Designing a minibinder against a YlbF family regulator

The target is a YlbF family regulator from Bacillota.

Target sequence: MIYDKARELAKAMAESEEYVSYKNAKEKAFANDTTKALLKEYMTLRIRMQGAMVSGQKDDEAMERLQKIGEVLQLNPDASAYLMAEYRLNTMLGDVYKILADGIDLDLGLSED

Starting binder: FLEEYSRSEKIMMLSIIKSSPVYNGVLYFAYAASGNLKKAEKYKKFSDKLEKIAEELEKEIFS

Structure prediction before any mutation:
Amino acid sequence: MIYDKARELAKAMAESEEYVSYKNAKEKAFANDTTKALLKEYMTLRIRMQGAMVSGQKDDEAMERLQKIGEVLQLNPDASAYLMAEYRLNTMLGDVYKILADGIDLDLGLSED
Amino acid sequence: FLEEYSRSEKIMMLSIIKSSPVYNGVLYFAYAASGNLKKAEKYKKFSDKLEKIAEELEKEIFS
Repeated sequence: MIYDKARELAKAMAESEEYVSYKNAKEKAFANDTTKALLKEYMTLRIRMQGAMVSGQKDDEAMERLQKIGEVLQLNPDASAYLMAEYRLNTMLGDVYKILADGIDLDLGLSED
Repeated sequence: FLEEYSRSEKIMMLSIIKSSPVYNGVLYFAYAASGNLKKAEKYKKFSDKLEKIAEELEKEIFS
């Protein structure tokens, strides 16, 4: 029973607008090599900025590049759609995780509040 | 630390955090489920720090 429900959830996620839109938007945006390269640099810089934030370090170079590349990507409909779909997908995945964690009080001994 | 950024920069930072699979717990859950507790702990700590930073950014952007 439990694993049947897990398979039903996975199917629902795979059929969701969020997932389908993400796959379609990625395929379209990544078909252009220049757009793909710019998106990959943007994603790398986002990870770099996250690292700087948690380390309490300022990273002016990453911030400047993120703003400049972000402006270019906003003018590209395919890139813009991909970034929106990525955001929506990650939000859905996080919401599903939160439902599961709240439902079973998942505690692996890794954090204590 | 955050005071050194402009409002538009803070909005960009908040957007980066909110869209992150680290912040949303996706990476923590994935590594925990696969039994890699070392990486699960790493991403849980990372997620907790991002959550605190997001709260601070929201205060400064919207206050």

All structures and binding outcomes here are computational predictions, not experimental measurements.

The first step mutates the starting binder, the initial reference: Y to W at position 5, G to M at 25, A to F at 40 and K to M at 49. Binder Y5 touches target K58, D59 and M63, while K49 meets target V54. All told, the variant is predicted to bind far more weakly. It cannot be placed reliably on the target, so contacts offer no explanation.

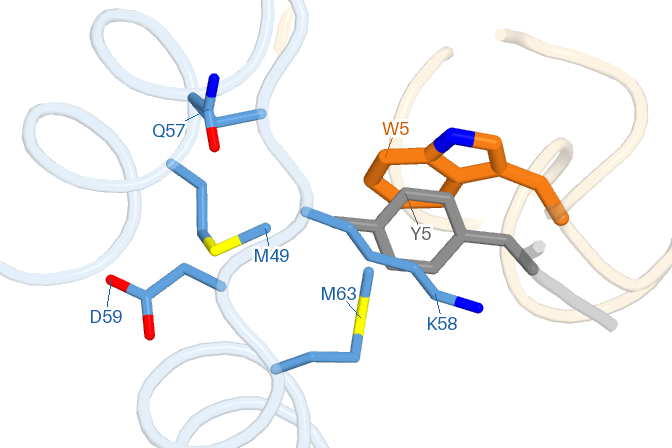
Y to W at position 5 near target K58, D59 and M63, with the old side chain gray, the new one orange and target residues blue. Dashes in these pictures mark polar contacts in a single prediction; the description keeps to bonds found in a majority of the models.

Step two changes I to F at position 17, P to N at 21, N to Y at 24 and F to I at 29. Binder I17 rests against target M53, and F29 against target Y97 and L100. These mutations impair modelled binding. Y24 hydrogen-bonds to target Q50, but F17 only grazes target M53 and I29 misses target L100, suggesting a cost in nonpolar packing.

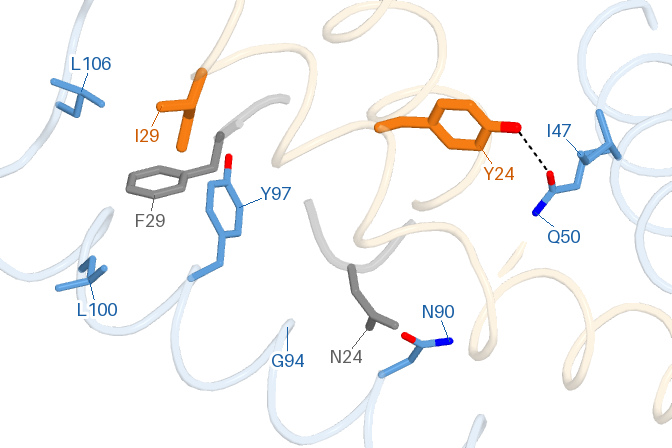
F to I at position 29 and N to Y at 24, near target Q50, N90, Y97 and L100.

Step three changes E to D at position 9, G to N at 25, F to D at 46 and L to Y at 50. Binder F46 covers target Q50 and V54, and L50 shares the latter. The combination leaves predicted affinity about unchanged, and the reference stays. D46 leaves the interface, but Y50 touches both target residues and may compensate.

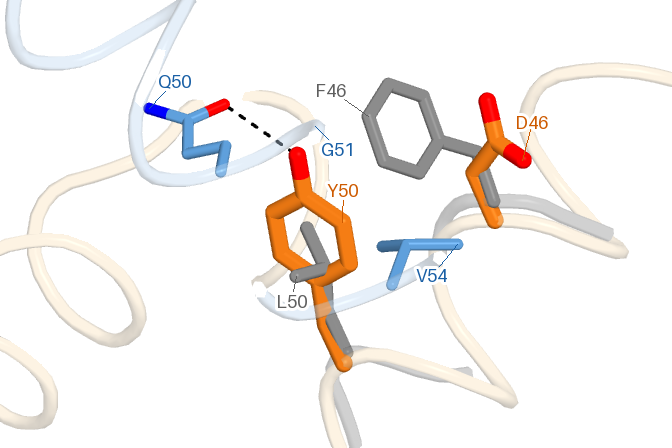
L to Y at position 50 and F to D at 46, near target Q50, G51 and V54.

Step four changes M to L at position 12, P to T at 21, V to G at 22 and N to Y at 24. Binder M12 touches target M63, L66 and Q67, and N24 bonds to the backbone of target N90. For this variant, computed affinity improves, and it becomes the reference. Y24 now both lies against and hydrogen-bonds to target Q50, while the backbones of G22 and Y23 bond to target N90. Glycine's small size may permit a closer approach.

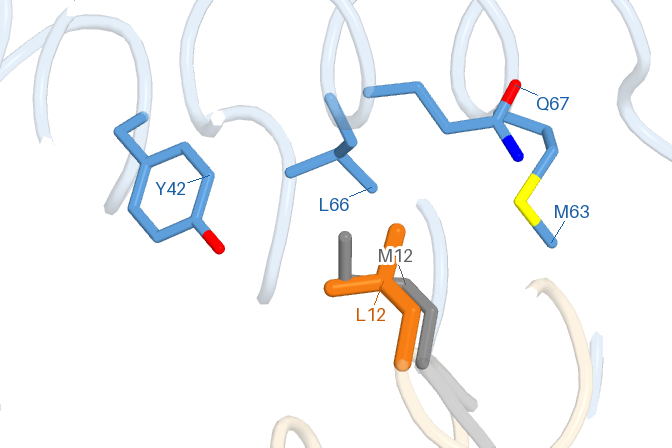
M to L at position 12, near target M63, L66 and Q67.

Step five changes S to A at position 19, T to P at 21, F to R at 46 and I to V at 53. Binder S19 hydrogen-bonds to target R46, and F46 covers target Q50, G51 and V54. Overall, the variant is expected to bind much more weakly. The new arginine only brushes target V54, and binder G22 and Y23 lose their bonds to target N90. Either loss could matter.

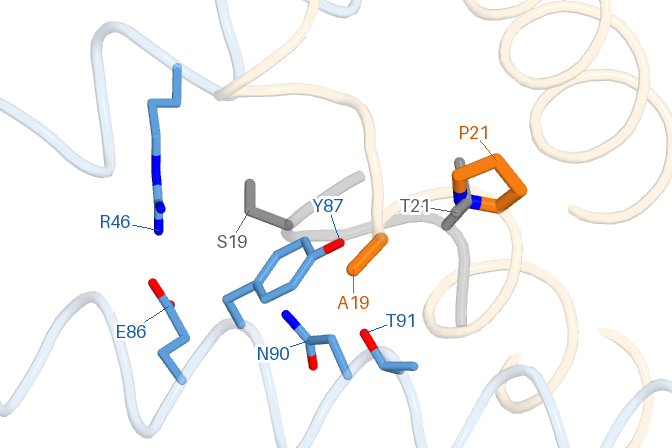
S to A at position 19 and T to P at 21, near target R46, Y87 and N90.

Step six changes E to Q at position 4, G to T at 22, Y to H at 24 and K to F at 49. Binder G22 bonds to target N90, and Y24 to target Q50. The set severely impairs predicted binding. T22 packs against the target instead of bonding, and H24 finds no lasting partner. A new hydrogen bond from Q4 to target K58 apparently cannot compensate.

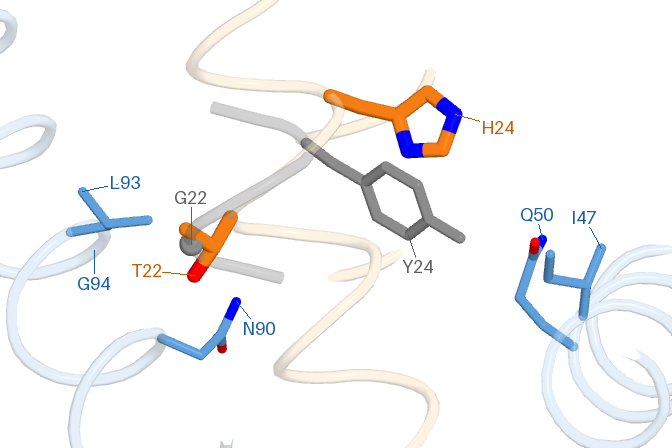
G to T at position 22 and Y to H at 24, near target Q50, N90, L93 and G94.

Step seven changes F to H at position 1, Y to T at 23 and V to M at 26. The old residues touch target G56, N90 and L93, respectively. Together the mutations raise modelled affinity, giving a new reference. H1 disengages, T23 adds a side-chain hydrogen bond to target N90, and M26 stretches across target L93, V96 and Y97. The hydroxyl and the longer nonpolar chain may both help.

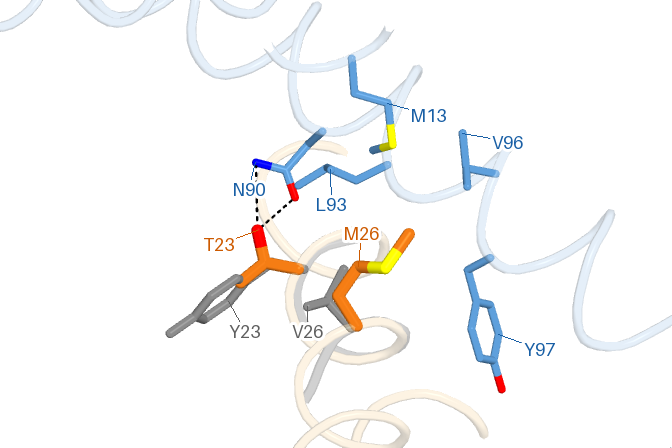
V to M at position 26 and Y to T at 23, near target N90, L93, V96 and Y97.

Step eight changes E to Q at position 9, E to R at 41, K to E at 45 and I to V at 53. Binder E9 touches target M63, E41 meets target L110, and I53 meets target M53 and V54. Predicted affinity improves, and this variant becomes the reference. Q9 and R41 keep the same partners, and binder Y28 regains target L110. Removing negative charge beside nonpolar residues may help, though the contacts explain little.

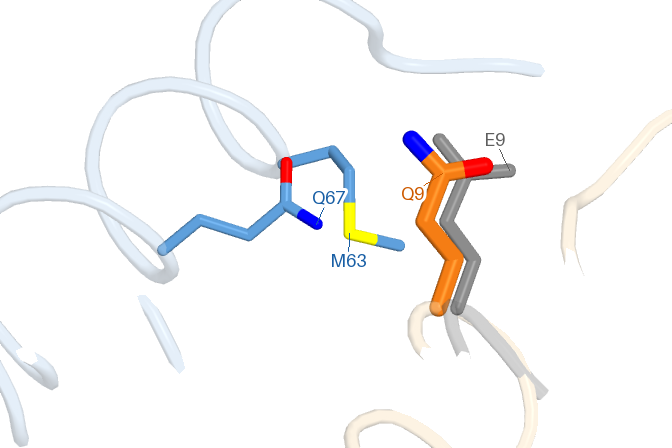
E to Q at position 9, near target M63 and Q67.

Step nine changes Y to P at position 24, L to K at 37 and F to W at 46. Binder Y24 and F46 both meet target Q50, and L37 meets target L110. In all, the variant binds far more weakly in the model. K37 and W46 preserve their contacts, but P24 disengages and binder T23 loses its bonds to target N90. Proline, lacking a backbone NH, may distort the helix.

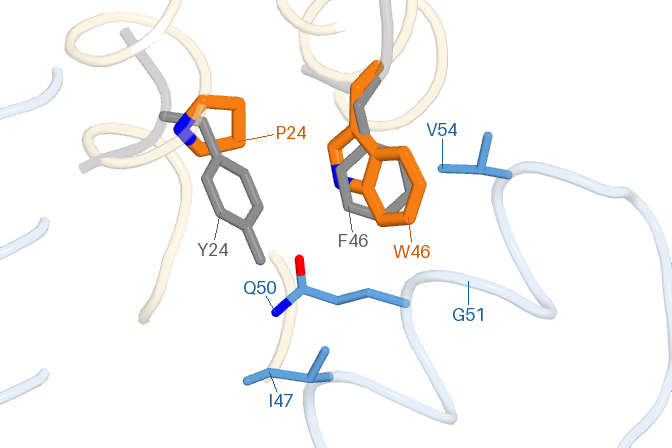
F to W at position 46 and Y to P at 24, near target Q50, G51 and V54.

Step ten changes Y to F at position 5, I to T at 16 and R to Y at 41. Binder I16 nestles among target R46, M49, Q50 and M53. These mutations impair computed binding. F5 and Y41 retain their partners, whereas T16 keeps its backbone bond but packs only against target R46. Threonine is probably too small and polar for this site.

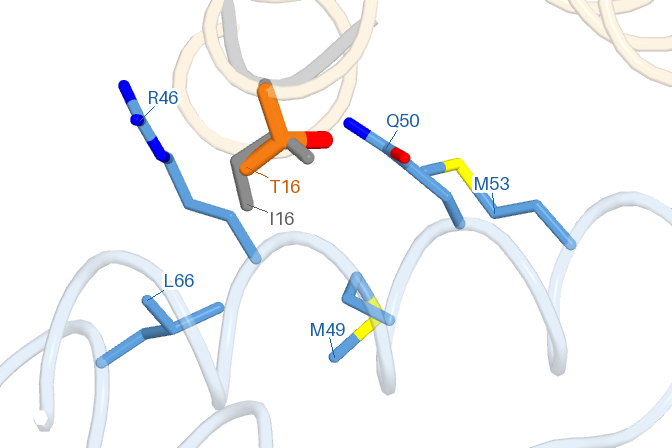
I to T at position 16, near target R46, M49, Q50 and M53.

Step eleven changes M to Q at position 13, G to P at 22, F to Y at 29 and F to D at 46. Binder F29 lies against target Y97, L100, A101 and L106, while G22 skims target N90. The combination sharply lowers predicted affinity. Y29 misses target L100, D46 retains only target V54, and binder T23 no longer bonds to target N90. Poorer packing and an altered backbone may share the blame.

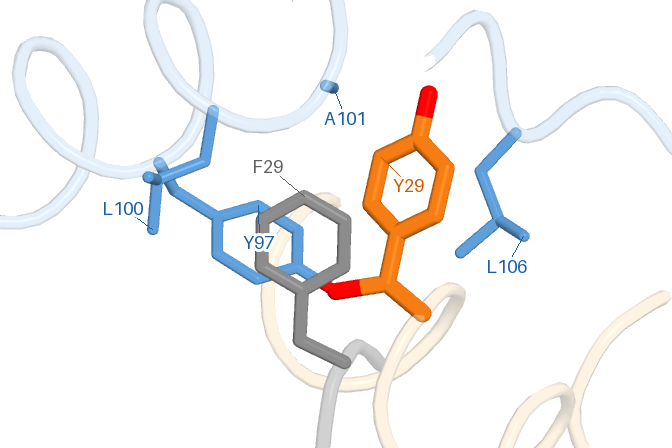
F to Y at position 29, near target Y97, L100, A101 and L106.

Step twelve changes Q to E at position 9, Y to L at 28, F to L at 29 and R to E at 41. The two binder rings together cover target Y97, L100, A101, L106 and L110. For this variant, expected affinity declines. Both leucines reach only target Y97, suggesting that this broad patch suits larger side chains. The restored negative charges may also contribute.

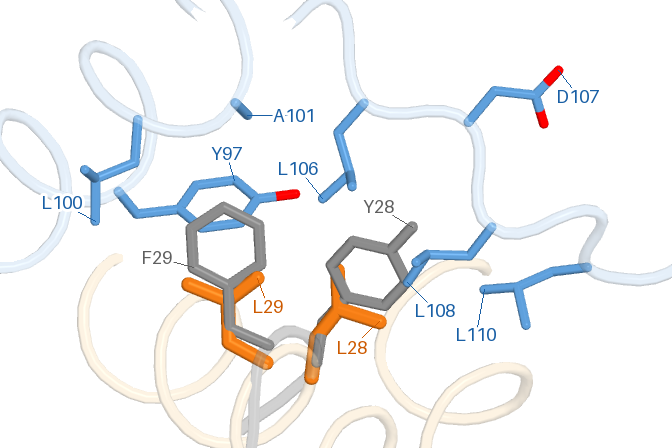
F to L at position 29 and Y to L at 28, near target Y97, L100, L106 and L110.

Step thirteen changes I to V at position 17, S to N at 19, Y to F at 24 and K to R at 44. Binder I17 touches target M53, while S19 and Y24 bond to target N90 and Q50, respectively. All told, predicted binding is far weaker. N19 adds bonds to target E86 and N90, but F24 lacks the bonding hydroxyl, and binder I16 and T23 lose their backbone bonds to the target. The new bonds seem a poor exchange.

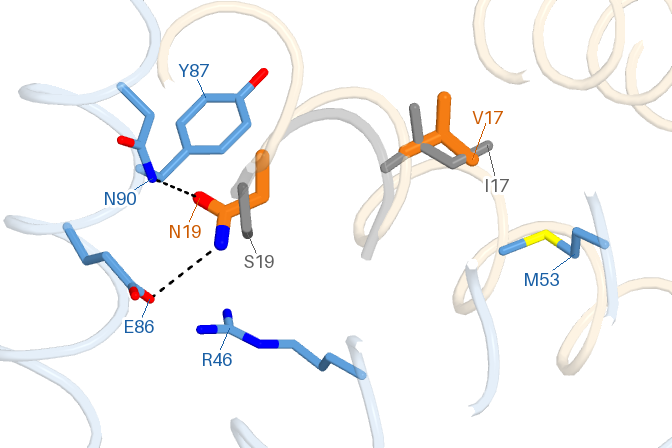
S to N at position 19 and I to V at 17, near target M53, E86 and N90.

Step fourteen changes E to K at position 4, I to V at 16, I to E at 17 and M to G at 26. Binder I17 meets target M53, and M26 spans target L93, V96 and Y97. The set greatly impairs modelled binding. V16 keeps isoleucine's contacts, but E17 and G26 scarcely reach the target, making lost nonpolar packing a likely cause.

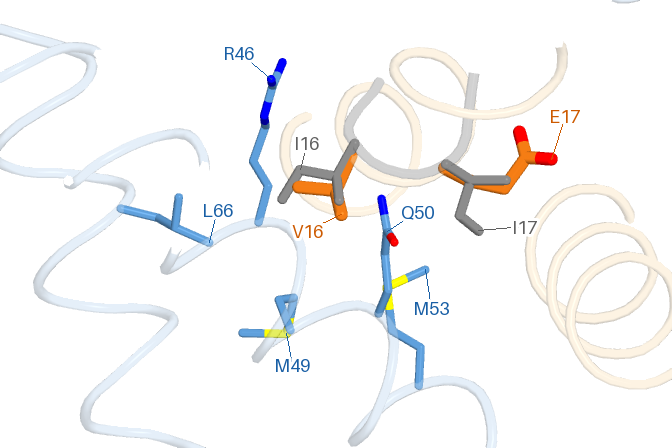
I to V at position 16 and I to E at 17, near target R46, M49, Q50 and M53.

Step fifteen changes Q to E at position 9, K to L at 18 and L to E at 37. The old residues touch target M63, Y87 and L110, respectively. Together the mutations lower computed affinity. L18 trades target Y87 for a backbone bond to target N90. The glutamates keep the same nonpolar partners, where their charge may be costly.

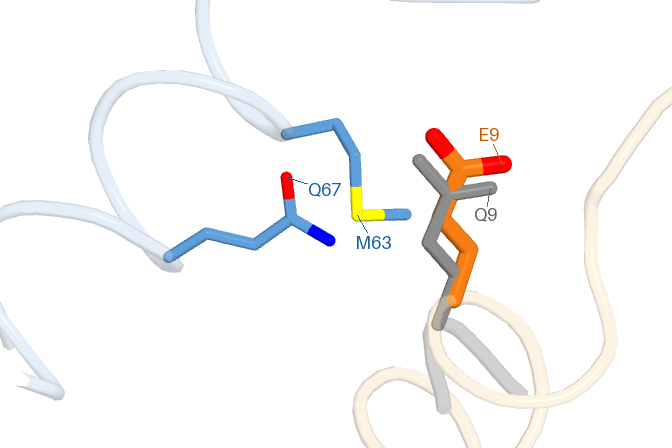
Q to E at position 9, near target M63 and Q67.

Step sixteen changes Y to A at position 5, R to V at 41 and L to M at 50. Binder Y5 rests on target K58 and M63, and L50 on target Q50 and V54. For this variant, predicted affinity declines steeply. A5 makes no lasting contact, M50 loses target V54, and binder Y28 loses target L110. These losses probably add up.

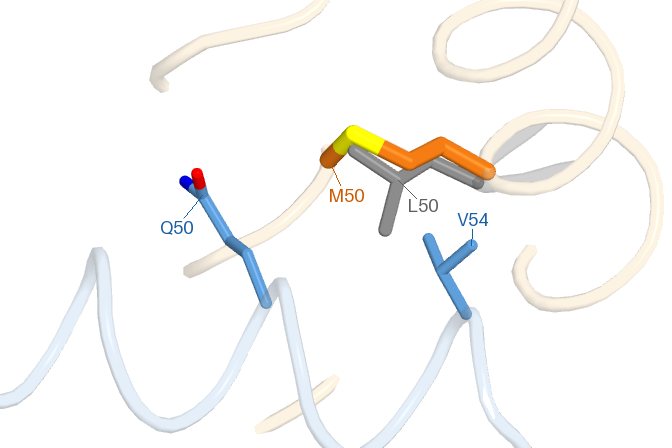
L to M at position 50, near target Q50 and V54.

The best design carries the mutations of steps four, seven and eight, and is predicted to bind far better than the starting binder.

Final sequence: HLEEYSRSQKILMLSIIKSSTGTYGMLYFAYAASGNLKKARKYKEFSDKLEKVAEELEKEIFS

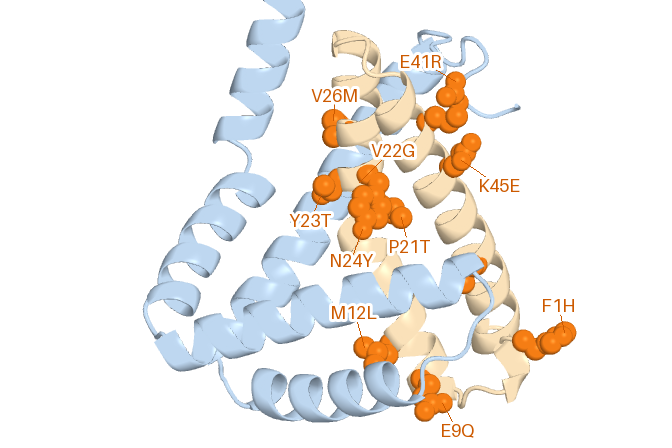
The final complex, with the target pale blue, the binder pale orange and side chains that differ from the start as orange spheres.

Because mutations always come in groups, preferences at single positions remain inferences. The predictions favor a first binder helix with substantial nonpolar side chains: L12, M13, I16 and I17 against the target surface around M49, M53, M63 and L66, and a long M26 with aromatic Y28 and F29 around target Y97. Between these patches they favor a small G22 and hydrogen bonds, from binder S19 and T23 to target N90 and from binder S20 and Y24 to target Q50. Outside that helix, binder Y5 covers target K58 and M63, while binder F46 and L50 cover target Q50 and V54.

The predictions generally disfavor designs that shrink the side chains at binder positions 5, 16, 17, 26, 28 or 29, replace Y24, or put proline at 22 or 24. They also lean against glutamate at binder positions 9, 37 and 41, beside the nonpolar target residues M63 and L110.